Student: What surface does this 70-residue minibinder cover on its target, an HTH araC/xylS-type domain-containing protein from an Anaerolineales bacterium?

Target: MNNQNQQTAALLPVLAHVQSNLGKNLSLDQMSEKAALSPYHFHRLFHDTIGETPKQYTQRLRPERAAFHLKIQDGSGG

Starting binder: MEEAKRELKELKELVDNGEITTMGLSIRLIDIAVKFGLNVVKEFYKKNGKKMSKKYREAAEQVIEVLENQ

The two are predicted to dock like this:
């Protein structure tokens, strides 16, 4: 039994969902349901595995994705 | 500008050197798929998968499977 692979596998659908739905409302309940965990257990697992809370992760990723889109659209990376 | 090629080159180097965790690889592949398309990740895996250790292959395959079912 490899506990790290199990933890990673449980979070992959959530990470994919979050990254694909950044423009939408992303609740802890929705994310934890996607992981098949209670909200409390999901929140702790996410933080322990990713190094950020689910809220920190989404709040960081939204502006990074917006900046990426501006970069490839304008070509003004520098 | 070939941002996808740059990101994939960096990722390949990390994988080849063993300097990335399976979680790190999974996160990077998801990010690349959302930014550039799932086919980019599939081609990366097709090209590099046989050269990877088992743990990396399994992580990459799980990412691809998850994204295909989204």
């Amino acid at each position: 039994m490899n506990n790290q692979n199990q933890q990673t596998a449980a979070l992959l659908p959530v990470l994919a969902h979050v990254q694909s739905n950044l423009g939408k409302n992303l609740s802890l309940d929705q994310m934890s349901e996607k992981a098949a965990l209670s909200p409390y257990h999901f929140h702790r697992l996410f933080h322990d595995t990713i190094g950020e809370t689910p809220k920190q992760y989404t709040q960081r990723l939204r502006p990074e994705r917006a900046a990426f889109h501006l970069k490839i659209q304008d070509g003004s990376g520098g | 500008m070939e941002e996808a090629k740059r990101e994939l080159k960096e990722l390949k180097e990390l994988v080849d050197n063993g300097e990335i965790t399976t979680m790190g690889l999974s996160i990077r592949l998801i990010d690349i798929a959302v930014k550039f398309g799932l086919n980019v990740v599939k081609e990366f895996y097709k090209k590099n998968g046989k050269k990877m250790s088992k743990k990396y292959r399994e992580a990459a395959e799980q990412v691809i499977e998850v994204l295909e079912n989204q």

Tutor: A helical surface, where the target's Leu12, Leu15, Ala16 and Ile50 form a hydrophobic patch, with Gln19, Arg65 and Phe68 further along. Every structure and binding change here is a model's prediction, not a measurement.

Student: Take G24Q+I27D+D31N, in binder helix 2. Gly24 has no steady contact, Ile27 grazes target Leu15, Gln19 and Ile50, and Asp31 pairs with target Arg65. Is this candidate an improvement?

Tutor: Yes, a large predicted improvement, making it the running best. Asp27 hydrogen-bonds to target Gln19 and Tyr57 and forms a salt bridge with Arg60. Asn31 hydrogen-bonds to target Gln19, binder Lys35 pairs with target Glu64, and Gln24 stays free. Polar partners probably suit this region, though no mutation is isolated.

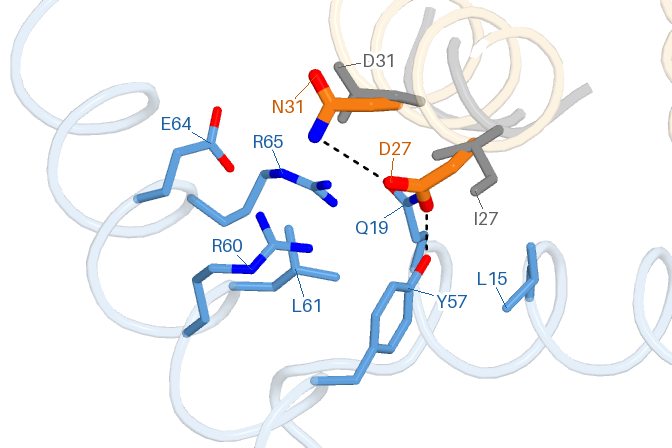
I27D+D31N near target Gln19, Tyr57, Arg60 and Arg65, with old side chains gray, new ones orange and target residues blue. Throughout, dashed lines are the polar contacts of just the one model drawn; a bond that most other predictions lack is treated as absent in the text.

Student: Binder Ile30 rests against target Leu15, Ala16 and Gln19, while Gln62 brushes target Leu12. Which direction does binding move with I30Y+Q62Y?

Tutor: Sharply downward in the prediction, with no reliable placement of the binder. Tyrosine may be too bulky for Ile30's spot.

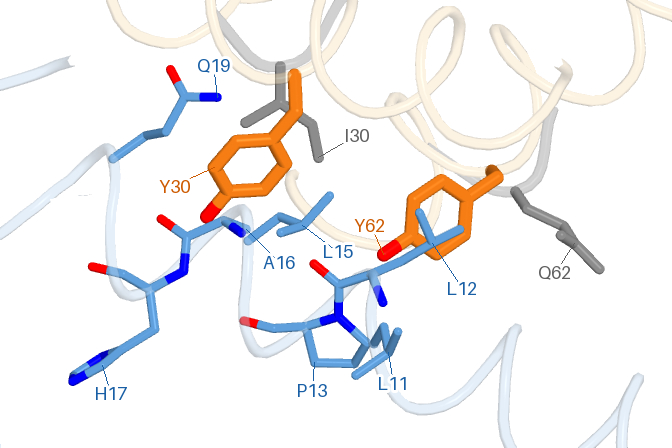
I30Y+Q62Y overlaid on the earlier pose, near target Leu12, Leu15 and Ala16.

Student: M23N+I30Y changes that isoleucine along with Met23, which touches target Leu12, Thr49 and Ile50. Is it likely to gain or lose affinity?

Tutor: It is predicted to lose a great deal, and the docking is uncertain. Tyr30 is again a suspect, but asparagine may also forfeit methionine's hydrophobic reach.

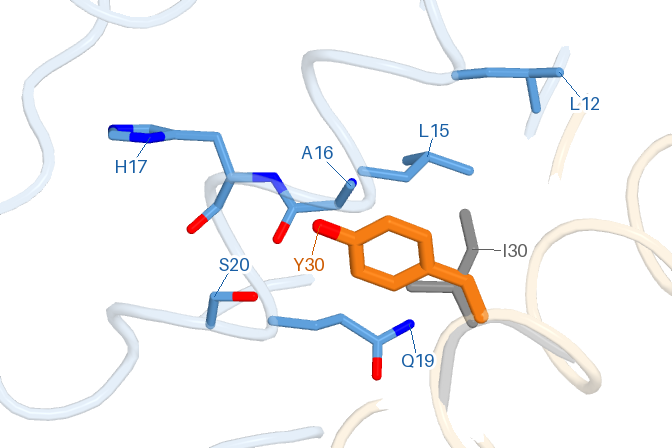
I30Y overlaid on the earlier pose, near target Leu15, Ala16 and Gln19.

Student: Does I30L+N31D+K35A improve or worsen binding? Besides Ile30, it replaces Asn31, bonded to target Gln19, and Lys35, which meets target Glu64, Arg65 and Phe68.

Tutor: It greatly worsens predicted binding. No trustworthy arrangement emerges to explain why, though alanine lacks both lysine's charge and its length.

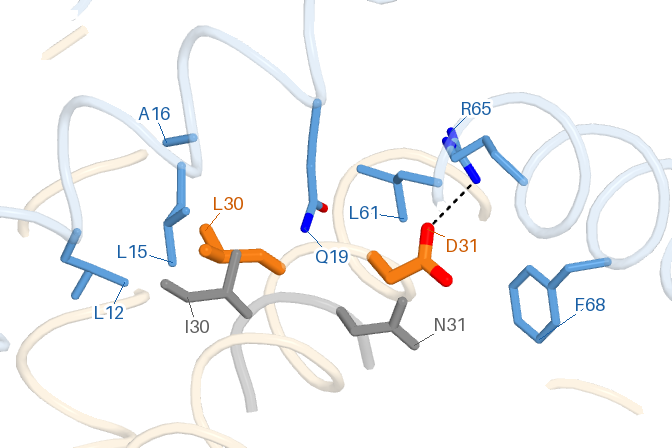
I30L+N31D near target Leu15, Gln19 and Arg65.

Student: What happens with M23D+I30A+V66L? Val66, in binder helix 4, lies on target Leu12 and Pro13, adjoining the patch Met23 and Ile30 cover.

Tutor: Modelled binding deteriorates severely, leaving the binder's position unresolved. Adding charge and trimming a side chain plausibly spoil the hydrophobic packing.

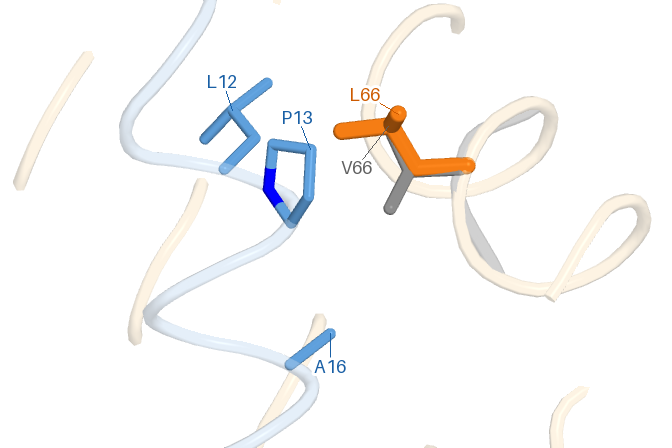
V66L overlaid on the earlier pose, near target Leu12, Pro13 and Ala16.

Student: Binder Asp27, Ile30 and Val34 all contact target Gln19. Does D27M+I30Q+V34Y leave binding intact?

Tutor: No, it heavily impairs predicted binding, and the new contacts are unclear. The chemistry seems reversed: a greasy side chain faces target Arg60, and a polar one faces target Leu15.

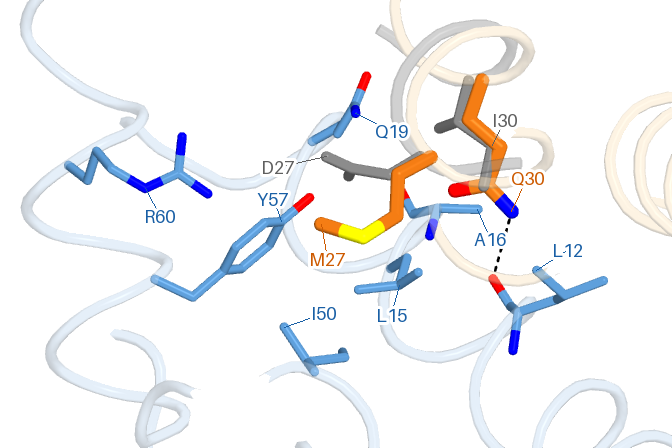
D27M+I30Q near target Leu15, Gln19, Tyr57 and Arg60.

Student: Is M23L+N31A+Q70Y an improvement over the running best? Met23 covers the hydrophobic patch, Asn31 bonds to target Gln19, and the binder's terminal Gln70 touches target Ala16.

Tutor: No, it is predicted to be a big step backward. Leu23 keeps only target Ile50, Ala31 keeps only a backbone hydrogen bond to target Gln19, and Tyr70 shifts to target His17 and Lys34. Binder Lys35 also loses its salt bridge. These losses probably add up.

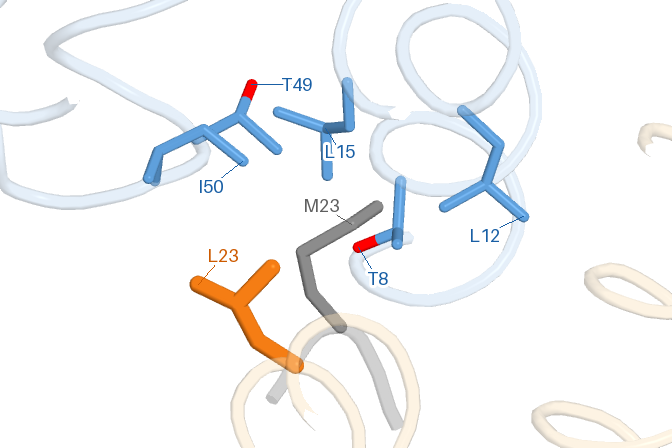
M23L near target Leu12, Thr49 and Ile50.

Student: Which way does binding move with L8A+Q24R+K35I? Binder Leu8 and Gln24 have no steady contacts, whereas Lys35 pairs with target Glu64.

Tutor: Far downward, by prediction. Ile35 still lies against target Arg65 and Phe68 but cannot form a salt bridge. Arg24 sits near target Arg60, which loses its pairing with Asp27, and Gln70 leaves target Ala16. Repulsion between the arginines may contribute.

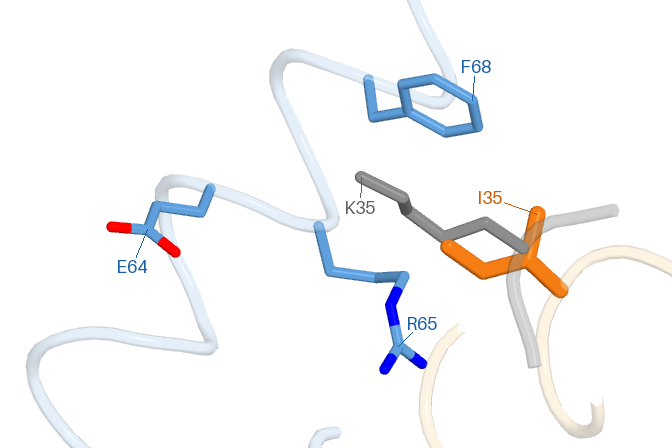
K35I near target Glu64, Arg65 and Phe68.

Student: Should E3D+N31L+Q70R gain or lose affinity? Glu3, in binder helix 1, skims target Lys71, while Asn31 and Gln70 meet target Gln19 and Ala16.

Tutor: A large loss is expected, with no dependable pose. Leucine's side chain cannot hydrogen-bond to target Gln19, which is one possible cause.

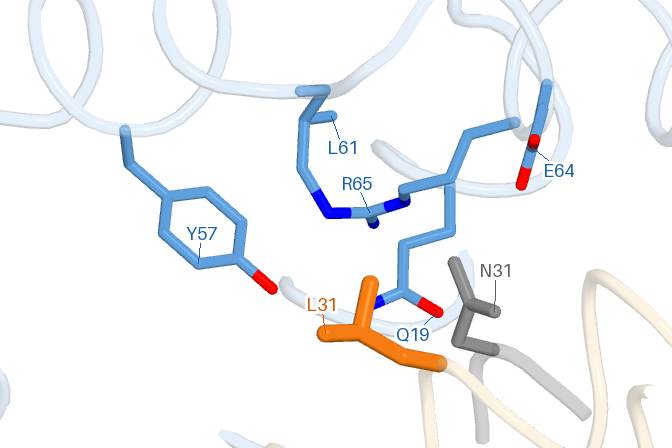
N31L near target Gln19, Leu61 and Arg65.

Student: E3W+I30H+Q70F puts rings at both ends of the binder and in place of Ile30, against target Leu15. Does that improve or worsen binding?

Tutor: It worsens computed binding substantially, and the binder finds no clear seat. Histidine may suit the hydrophobic patch poorly, but the other mutations could matter too.

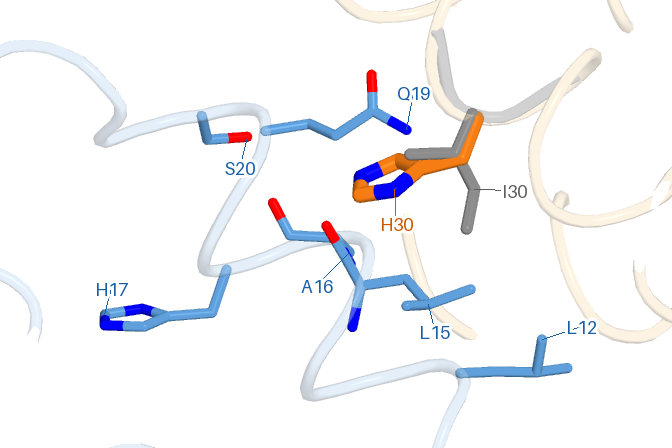
I30H overlaid on the earlier pose, near target Leu15, Ala16 and Gln19.

Student: What happens when the binder carries D27E+N31I+V66A, replacing its hydrogen-bonding partners for target Gln19 and its valine on target Leu12 and Pro13?

Tutor: Predicted binding deteriorates steeply, and the geometry is uncertain. Keeping the negative charge at position 27 is not enough here. Its extra length, the lost amide or the smaller alanine could each hurt.

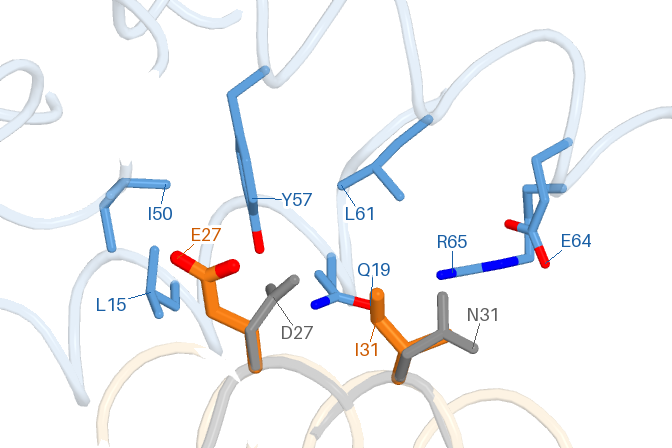
D27E+N31I overlaid on the earlier pose, near target Gln19, Tyr57 and Arg65.

Student: Does K35Y+Q62R leave binding intact? Lys35 meets target Glu64, Arg65 and Phe68, and Gln62 hardly reaches target Leu12.

Tutor: No, modelled binding is much weaker. Tyr35 retains the packing and hydrogen-bonds to the backbone of target Arg65, while Arg62 settles against target Leu12. Losing the salt bridge, or bringing charge to a hydrophobic patch, may outweigh those additions.

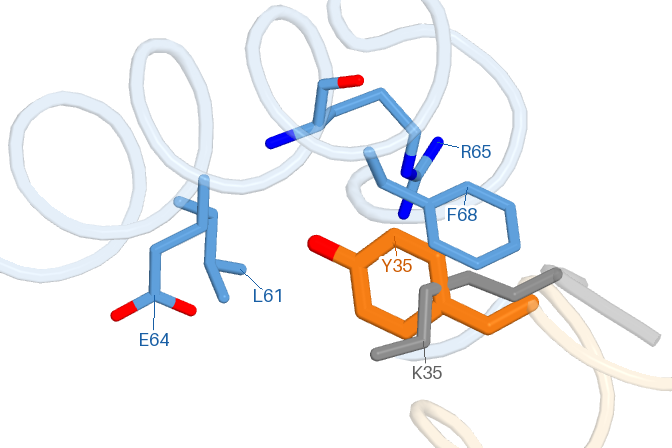
K35Y near target Glu64, Arg65 and Phe68.

Student: Is R6Q+V34A an improvement? In the running best, Arg6 has no steady contact, and Val34 leans on target Gln19.

Tutor: Yes, a predicted improvement, and this candidate becomes the running best. Ala34 still touches target Gln19, Asn31 now packs there too, and Glu3 engages target Lys71. However, target Gln19 loses its hydrogen bonds with Asp27 and the backbone one with Asn31. Alanine may allow a closer fit, or removing Arg6, near target Lys71 in the starting design, may ease repulsion.

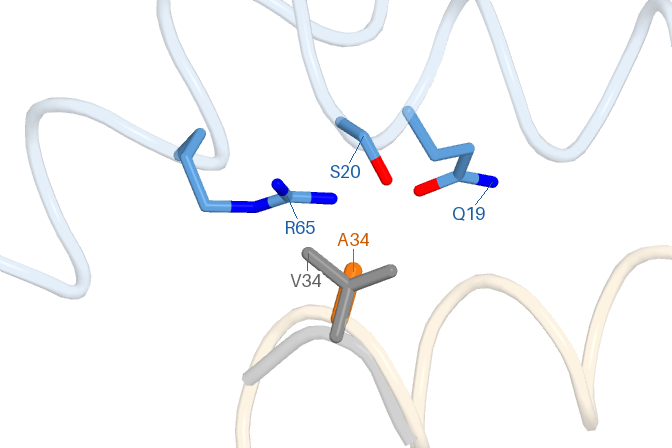
V34A near target Gln19, Ser20 and Arg65.

Student: Where does binding go with M23K+D27P+F36Y? Met23 now covers target Thr8, Leu12, Thr49 and Ile50, Asp27 bonds to target Tyr57, and Phe36 touches target Phe68.

Tutor: Strongly downward in the model. The binder sits differently, with Lys23 on target Gln4, Pro27 on target Thr8, and Tyr36 without a steady partner. Proline may distort helix 2, and lysine probably resists burial.

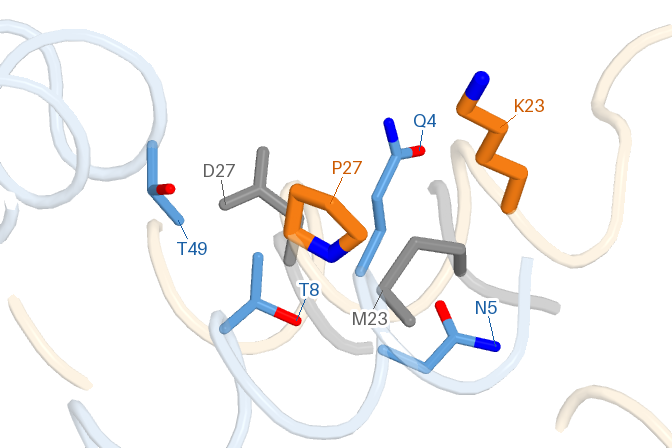
M23K+D27P near target Gln4 and Thr8, with the old binder overlaid on the new pose.

Student: Is E3I+Q62M likely to gain or lose affinity? Glu3 now forms a salt bridge with target Lys71, and Gln62 still grazes target Leu12.

Tutor: It is predicted to lose heavily. Neither new residue holds a contact, Ile30 leaves target Ala16, and Asn31 and Ala34 stop packing against target Gln19. The charge pair may help position the binder.

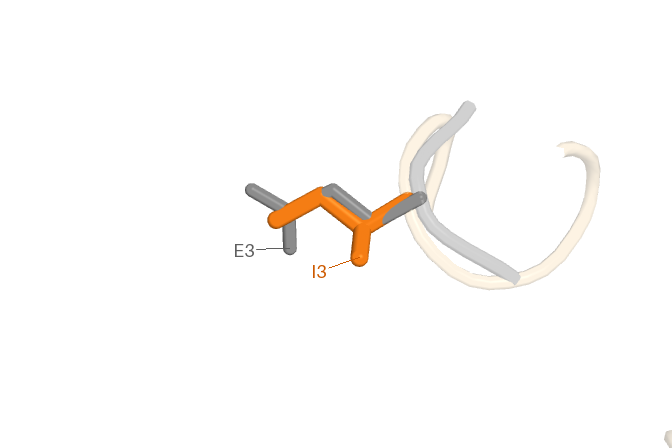
E3I with the old binder overlaid on the new pose and no target residue close enough to draw.

Student: Does E3S+I30W leave binding intact? It replaces that same glutamate and the isoleucine on target Leu15, Ala16 and Gln19.

Tutor: No, it badly impairs predicted binding, with no convincing placement. Serine cannot keep the salt bridge, and tryptophan is probably too large.

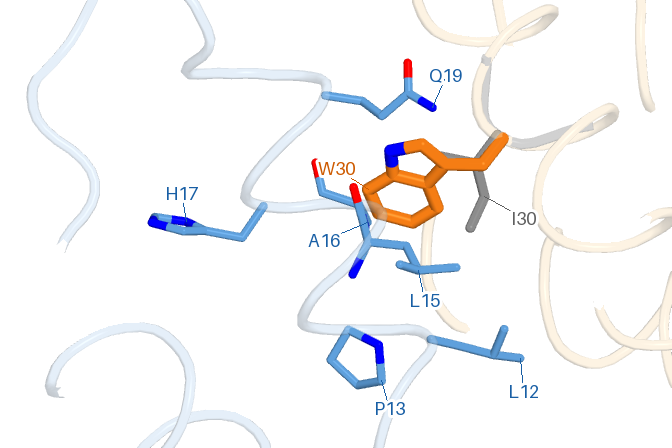
I30W overlaid on the earlier pose, near target Leu15, Ala16 and Gln19.

Student: Which design comes out best overall?

Tutor: The one carrying R6Q+G24Q+I27D+D31N+V34A, predicted to bind far better than the start, with a confidently modelled interface: MEEAKQELKELKELVDNGEITTMQLSDRLINIAAKFGLNVVKEFYKKNGKKMSKKYREAAEQVIEVLENQ

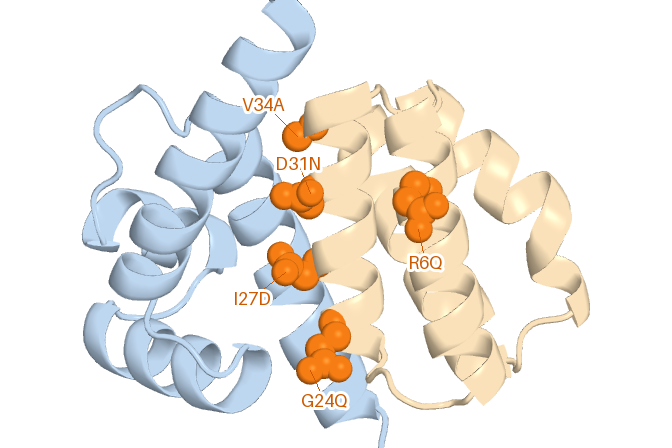
The whole final complex, with the target pale blue, the binder pale orange and side chains that differ from the start as orange spheres.

Student: So what does this target want from a binder?

Tutor: The predictions favor hydrophobic side chains of the existing sizes: Met23 across target Thr8, Leu12, Thr49 and Ile50, Ile30 on target Leu15 and Ala16, Val66 on target Leu12 and Pro13, and Phe36 on target Phe68.

They also favor polar partners: Asp27 for target Tyr57, Asn31 for target Gln19 with a small Ala34 alongside, Gln70 for target Ser20, and acidic Glu3 for target Lys71. Lys35 lays its long chain on target Arg65 and Phe68. The earlier salt bridges to target Arg60 and Glu64 are not among the final contacts, so they may be dispensable.

Because mutations always come in groups here, individual preferences remain inferences. Still, every candidate replacing Met23, Ile30 or Lys35 fares far worse, as does every one replacing Glu3, Asp27 or Asn31. The predictions argue against rings at position 30, charge on the hydrophobic patch, positive charge beside target Arg60, and proline in helix 2.